User: The target is Holliday junction resolvase: MAMRGYYGEKRRINEMRKAGWIGFRLTGTVGDLSYGADVVFLRRNPFNGEIEVRIEQIKFTSKDVYYFDKRARSEWKRLRKLSEKLKIPCYFVVYFKNKGKVVLKVNGEPPKSVRL

The starting nanobody is: QVQLQESGGGTVQPGGSLKLSCSAAPENPDISYDMGWFRQAPGQEREFVAGIDSDGSSTYYADSVKGRFTISRDNAMNAVYLQMNSVKAEDTAVYYCAAVQVWYEGGGWQDEFYWGQGTQVTVSS

Here is the predicted structure of the unmutated complex.
């Protein structure tokens, strides 16, 4: 069911807006299907005045730990390739229900699991 | 509104290391700030040194300090740090902590800067 992805991406966009980012959902686009990207964010960097871009894959779990299964590992690797090719930072953002989130910069190999 | 206090300034030899700290006291804890360090030498304009976004996920550096300085933050402590390594005479300046609120409105990005009082760093033999 797509409801989890929609609400999660909306939540992340609202959070990032408080820090000045404008988010665009990529779900159902070539960006999602080919690269595992959920949202692209834009803002003007306040220190140098340049427009900066970051790309995020957003995950949710009701458990205390998030395990990188085969699908998540594939998404990580595709995002890593994109990040390296375009020189745009990419992240996995993992929300733990009613607790918080972990933001992981995509480089190297994914961890086996993450927890708060 | 956020109040900022720097500490850790002093005298250091060329090639040495020094760590600056900044504590932040935001009036509204729900407001997210990017944090950074700027510096001003006598007779010069205040210049950007390093910045870090509100959740610590991205850092930014002036070219003159890349590879030598590292910015970090501890959001539980409302603190930001500048680790200065391999310092040079040209790093001598008053270092200012900055907090920046960024938002989008009216078709563009807006920002507002808040400044600490500064801490002196002197690089001398």
């Amino acid at each position: 069911m797509a409801m989890r992805g929609y609400y999660g991406e909306k939540r992340r966009i609202n959070e990032m807006r408080k820090a000045g980012w404008i988010g665009f959902r990529l779900t159902g686009t070539v960006g999602d299907l080919s690269y595992g990207a959920d949202v692209v964010f834009l803002r003007r960097n306040p220190f140098n005045g340049e427009i900066e871009v970051r790309i995020e894959q957003i995950k949710f779990t009701s458990k205390d730990v998030y395990y990188f299964d085969k699908r998540a590992r594939s998404e990580w690797k595709r995002l890593r390739k994109l990040s390296e090719k375009l020189k745009i930072p990419c992240y996995f953002v993992v929300y733990f229900k009613n607790k918080g989130k972990v933001v992981l910069k995509v480089n190297g190999e994914p961890p086996k699991s993450v927890r708060l | 509104q956020v109040q900022l206090q720097e500490s850790g300034g002093g005298t250091v030899q060329p090639g040495g290391s020094l760590k600056l700290s900044c504590s932040a006291a935001p009036e509204n804890p729900d407001i997210s700030y990017d944090m950074g360090w700027f510096r001003q030498a006598p007779g010069q304009e205040r210049e950007f040194v390093a910045g870090i976004d509100s959740d610590g996920s991205s850092t930014y550096y002036a070219d003159s300090v890349k590879g030598r300085f590292t910015i970090s933050r501890d959001n539980a402590m409302n603190a930001v740090y500048l680790q200065m390594n391999s310092v040079k005479a040209e790093d001598t300046a008053v270092y200012y902590c900055a907090a920046v609120q960024v938002w989008y409105e009216g078709g563009g990005w807006q920002d507002e800067f808040y400044w600490g009082q500064g801490t002196q760093v002197t690089v001398s033999s």

Every structure and binding outcome here is predicted rather than measured.

With each chain numbered sequentially, what do the binder mutations D34T and G51V do together?

Model: Predicted binding is far weaker, so the starting design remains the incumbent. There, binder D34 in CDR1 forms a salt bridge with target R43 and rests against target F47, which binder G51 in CDR2 only grazes. The variant yields no reliable pose to inspect. Losing the charge pair and crowding F47 are both plausible causes, but their effects cannot be separated.

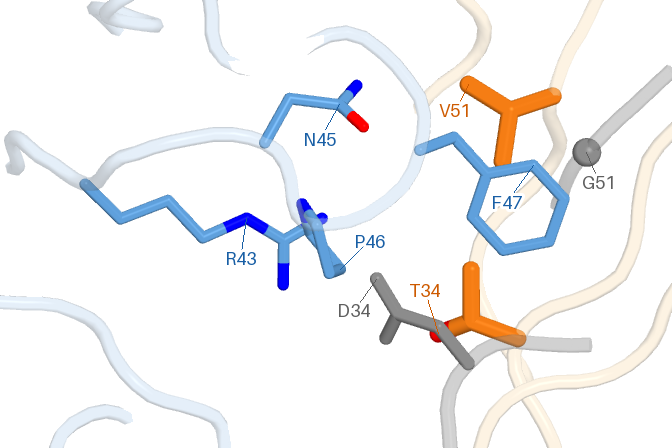
Binder D34T and G51V with target R43, N45, P46 and F47, showing old side chains in gray, new ones in orange and target residues in blue. In every panel, a dashed line is a polar contact in that particular model; some don't hold up in repeat predictions, and the text doesn't count them.

User: What about S58A in CDR2?

Model: It comes out ahead in the prediction and becomes the incumbent. The serine hydrogen-bonds to target Y91, whereas alanine only brushes target R54 and Y91. Neighboring binder S57 shifts its packing from Y91 to target V103. The hydrogen bond seems dispensable, and the loop may settle better against these strands without it.

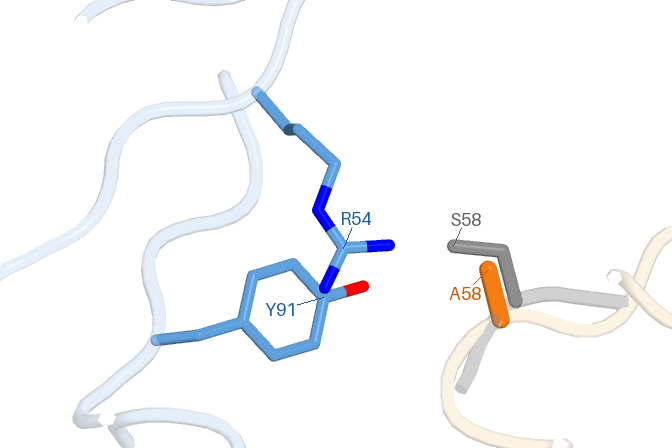
Binder S58A with target R54 and Y91.

User: How does the pair S32P and W103T fare?

Model: Predicted binding is stronger, and both mutations carry forward. Binder S32 has no stable contact, while proline lies against K18 and A19 on a target helix. Binder position 103 skims target G20 either way. Binder V102 also gains contact with target R43, and binder D111 with target P46. Proline may add nonpolar surface and steady CDR1, though neither mutation can be credited alone.

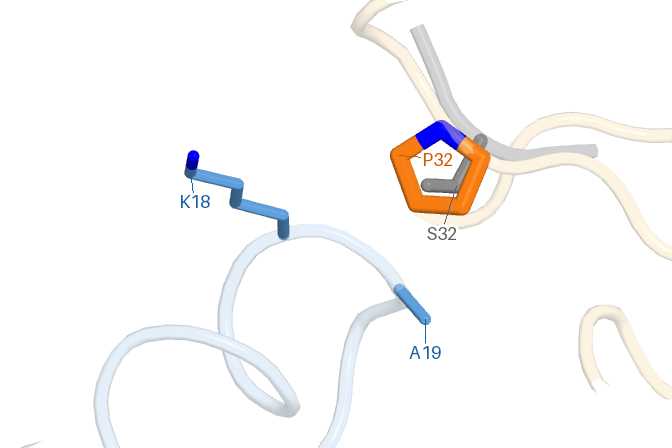
Binder S32P with target K18 and A19.

User: What happens with D34Y?

Model: The variant falls far behind the incumbent in the prediction. Tyrosine hydrogen-bonds to target R43 and touches R43, P46 and F47, but gives up the aspartate's salt bridge. Binder D53 picks up a bridge to R43, while binder S57 loses target V103. The extra contacts do not compensate, suggesting that a small acid suits this spot better than a bulky ring.

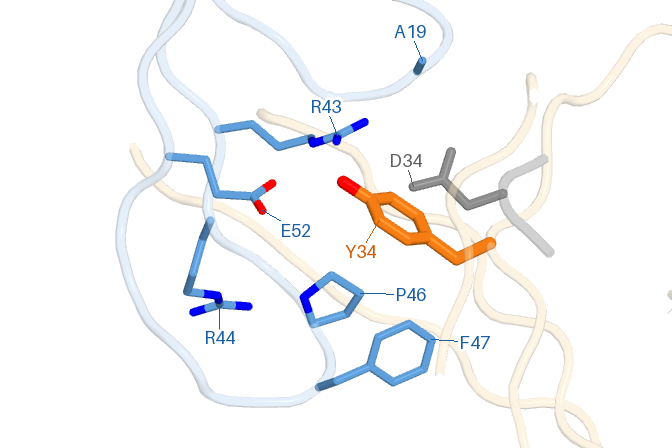
Binder D34Y with target residues including R43, P46 and F47.

User: And Y104K in CDR3?

Model: Predicted binding weakens, so tyrosine stays. Its ring lies on target I22, whereas lysine finds no lasting partner. Nearby, binder V102 loses its backbone hydrogen bond to target G20 and its packing against target R43 and P46. New hydrogen bonds from binder S57 and Y60 do not make up the difference. The ring may help hold this part of CDR3 in place.

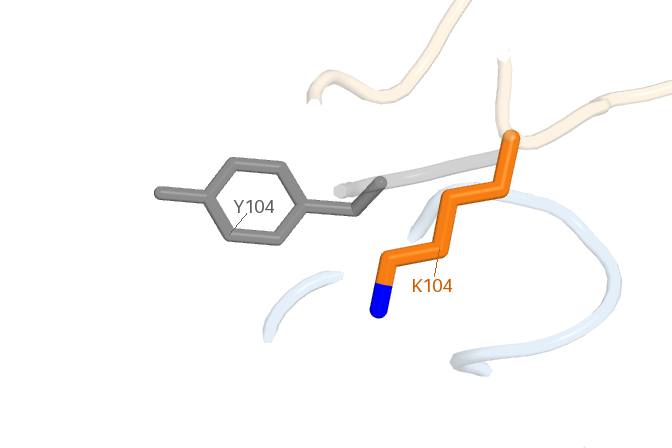
Binder Y104K, with the old binder overlaid on the new pose and no target residue near enough to draw.

User: What does D55E do?

Model: It strengthens predicted binding and joins the incumbent. Binder D55 in CDR2 already forms a salt bridge with target R12. Glutamate keeps that bridge and adds one to target K101, also packing against it. One more methylene apparently lets the acid reach both basic residues, outweighing its closeness to the like-charged target E15.

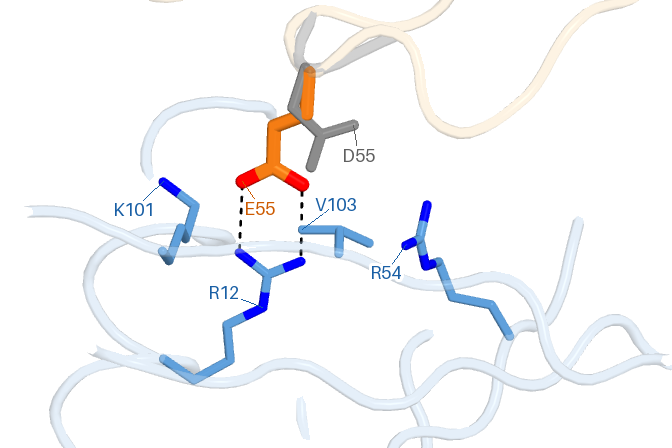
Binder D55E with target R12, R54, K101 and V103.

User: How about D53S together with Y60L, both in CDR2?

Model: Predicted binding is much weaker, and neither is kept. Serine loses the aspartate's salt bridge to target R54. Leucine still meets target F47 and now touches target N48, but lacks the tyrosine's packing and hydrogen bond with target E52. Binder E55 also loses its bridge to target K101, and binder F113 leaves target P46. The lost charge pairs are a plausible cause, although the mutations are not separated here.

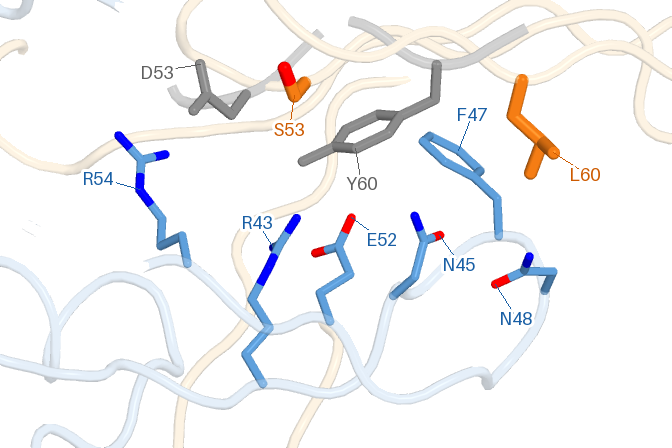
Binder D53S and Y60L with target residues including F47, N48, E52 and R54.

User: What is the effect of F113Y?

Model: It comes out about level in the prediction, so the incumbent stands. Binder F113 in CDR3 rests on target P46, while tyrosine instead hydrogen-bonds to that residue's backbone. Exchanging a nonpolar contact for a polar one looks like an even trade.

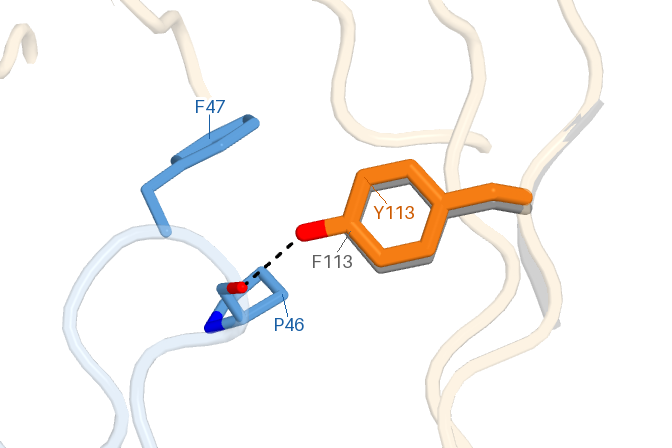
Binder F113Y with target P46 and F47.

User: And G51S?

Model: This variant lands far behind in the prediction. Serine presses against target F47, which glycine scarcely reaches, and binder Y60 loses its own contact with that ring. Binder F48 gains target N48, but binder V102 loses its backbone bond to target G20 and its contact with target P46. Even a small side chain may take up room that F47 needs, disturbing the fit as far away as CDR3.

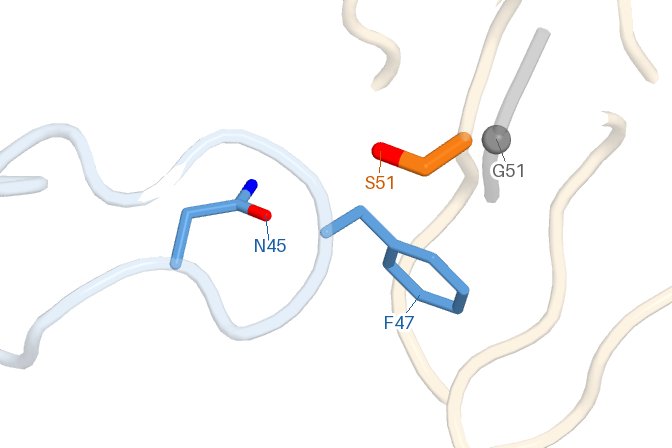
Binder G51S with target N45 and F47.

User: How does D111E compare with the incumbent?

Model: Predicted binding is essentially unchanged, and aspartate stays. Either acid at this CDR3 position forms a salt bridge with target R44 and sits against target P46. The shorter one already reaches its partner, so extra length seems to offer nothing.

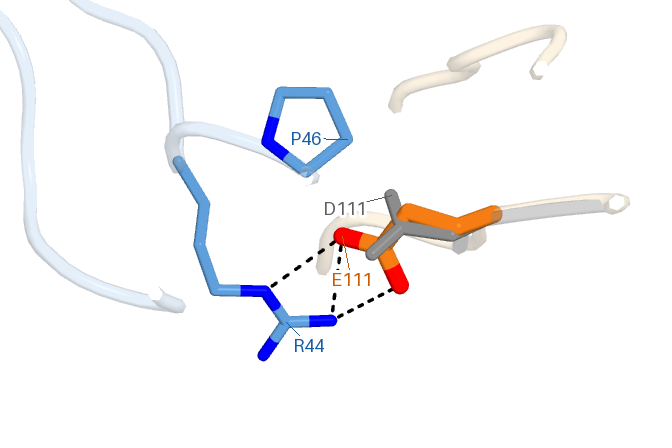
Binder D111E with target R44 and P46.

User: What about its neighbor, Q110D?

Model: The prediction is roughly a tie, so glutamine remains. Both side chains make only glancing contact with target R44, and the new acid forms no salt bridge. Binder W109 gains contact with target L42, to no clear benefit. Simply placing a negative charge near an arginine appears insufficient.

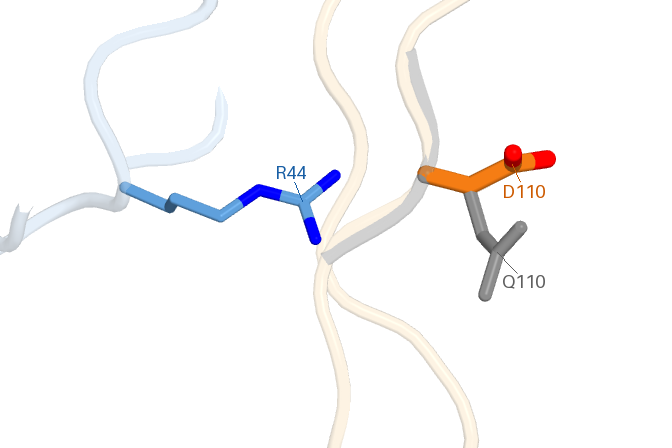
Binder Q110D with target R44.

User: What does G51T give?

Model: Weaker predicted binding, so glycine is retained. Threonine contacts target F47, as binder F113 now does, but binder F48 and Y60 both lose that ring, and Y60 also stops packing against target E52. This again suggests a disturbed pocket around F47. The contacts do not explain why threonine costs less than the smaller serine.

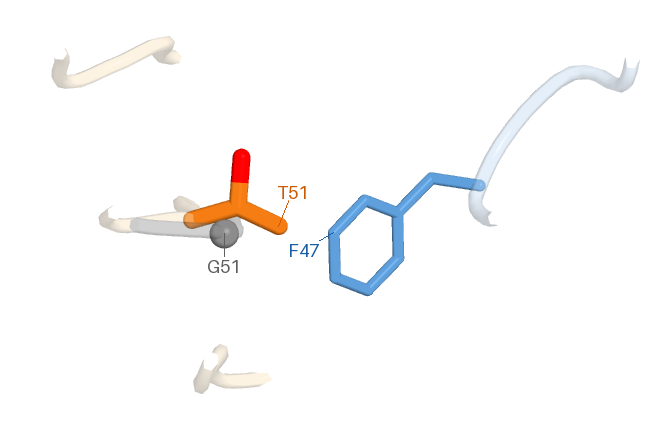
Binder G51T with target F47.

User: And P32Y combined with V102I?

Model: They finish about even with the incumbent in the prediction and are not adopted. Tyrosine covers target K18 and A19 as proline does. Isoleucine preserves the backbone bond to target G20 and the packing on target G20 and P46, but loses target R43, which gains a hydrogen bond from binder Y60. Most contacts survive, though opposing effects of the two mutations could be canceling.

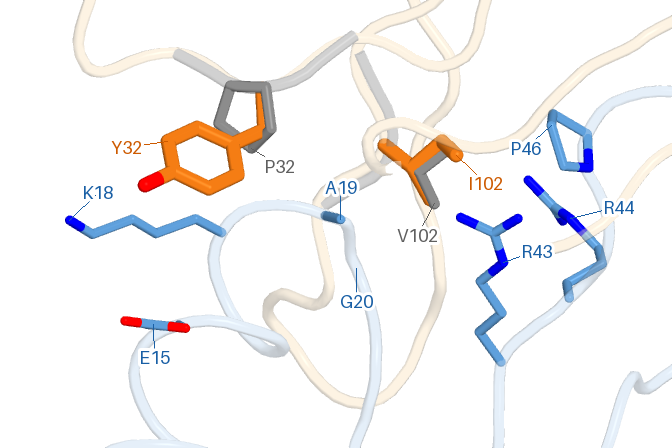
Binder P32Y and V102I with target residues including K18, A19, G20, R43 and P46.

User: How does G51L do?

Model: It comes out far behind in the prediction. Leucine and binder F113 both gain packing against target F47, while binder D34 and Y60 lose it. Serine, threonine and leucine here all separate Y60 from F47, which suggests that glycine is valuable for the space it leaves.

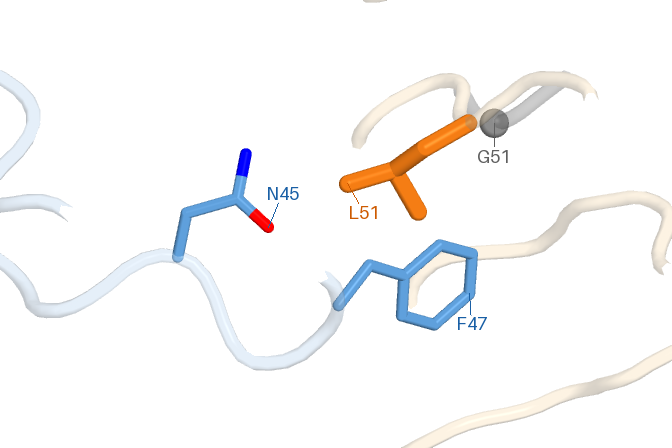
Binder G51L with target N45 and F47.

User: What happens with Y60R and Y104L together?

Model: Predicted binding is weaker, and both tyrosines stay. Arginine turns the hydrogen bond with target E52 into a salt bridge but gives up target F47, which binder F113 now touches. Leucine fails to hold the contact with target I22. Either lost nonpolar contact could be responsible, and the new charge pair does not rescue the variant.

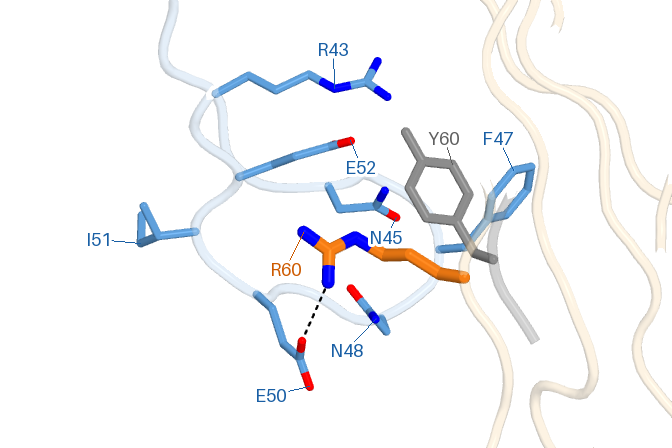
Binder Y60R with target residues including N45, F47 and E52.

User: What about P32I?

Model: Predicted binding hardly moves, so proline remains. Isoleucine sits against the same target residues, K18 and A19. This helix surface appears to accept different nonpolar shapes, so proline's rigidity is probably not essential.

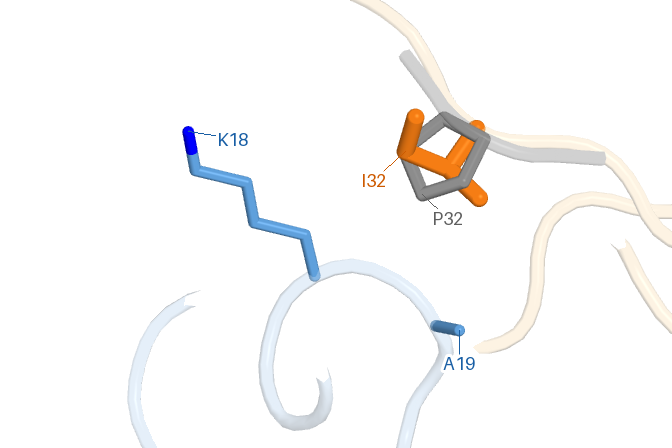
Binder P32I with target K18 and A19.

User: How does Y60Q fare?

Model: It draws about level in the prediction, leaving the incumbent in place. Glutamine loses the contacts with target E52 but hydrogen-bonds to target N45 and still lies against target F47, which binder F113 also reaches. An aromatic ring thus seems optional here when the replacement keeps F47 and finds a polar partner.

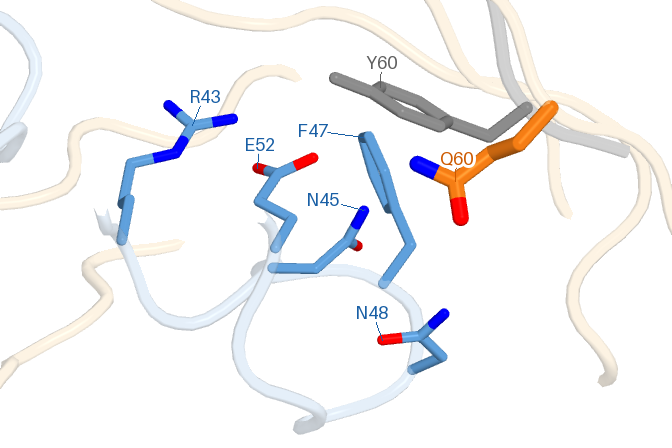
Binder Y60Q with target R43, N45, F47, N48 and E52.

User: And Y104F?

Model: Predicted binding stays about the same, and tyrosine is kept. Phenylalanine rests on target I22 just as tyrosine does. Since neither lysine nor leucine holds that contact, the aromatic ring appears to be the useful part, with the hydroxyl adding little.

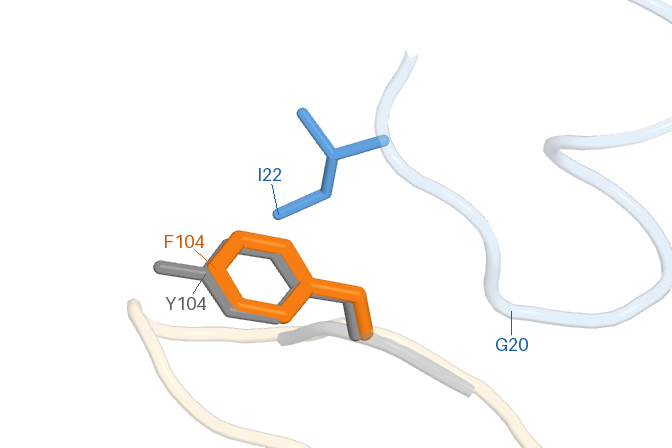
Binder Y104F with target G20 and I22.

User: Which design is best overall?

Model: The incumbent carrying S32P, D55E, S58A and W103T. Its predicted binding is far stronger than the starting design's, and its interface is modelled with confidence.

Its sequence is: QVQLQESGGGTVQPGGSLKLSCSAAPENPDIPYDMGWFRQAPGQEREFVAGIDSEGSATYYADSVKGRFTISRDNAMNAVYLQMNSVKAEDTAVYYCAAVQVTYEGGGWQDEFYWGQGTQVTVSS

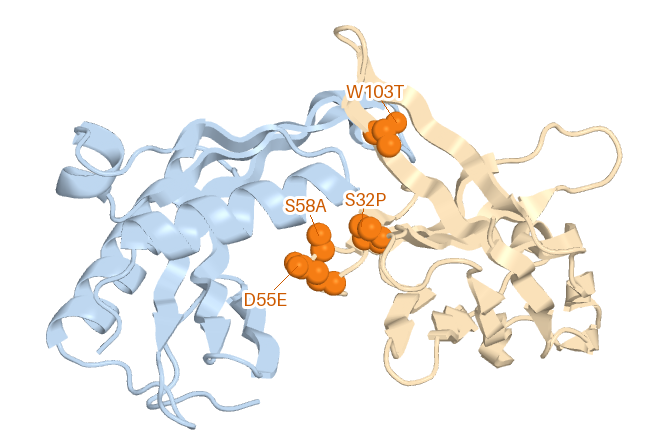
The whole final complex, with the target in pale blue, the binder in pale orange and side chains that differ from the start as orange spheres.

User: What does this target want from a binder?

Model: The predictions favor a largely nonpolar cradle for the target's P46 and F47 loop, built from binder framework residues F38 and F48 along with Y60, V100 and F113. Glycine at binder position 51 appears to leave the necessary room, and glutamine can stand in at 60.

Around that cradle, they favor acids that reach the target's basic residues: binder D34 for target R43, D53 for R54, the longer E55 for R12 and K101, and either acid at 111 for R44.

In CDR3, the favored design keeps the backbone bond from binder V102 to target G20 and an aromatic ring at 104 against target I22. Binder W109 contacts target G20, I22, R43, R44 and I51, though no variant tests its importance. Alanine is preferred to serine at binder position 58, and position 32 accepts several side chains that can cover target K18 and A19.

On the binder, the predictions argue against adding a side chain at 51, putting a bulky ring at 34 or lysine at 104, and making combined mutations that remove the salt bridges.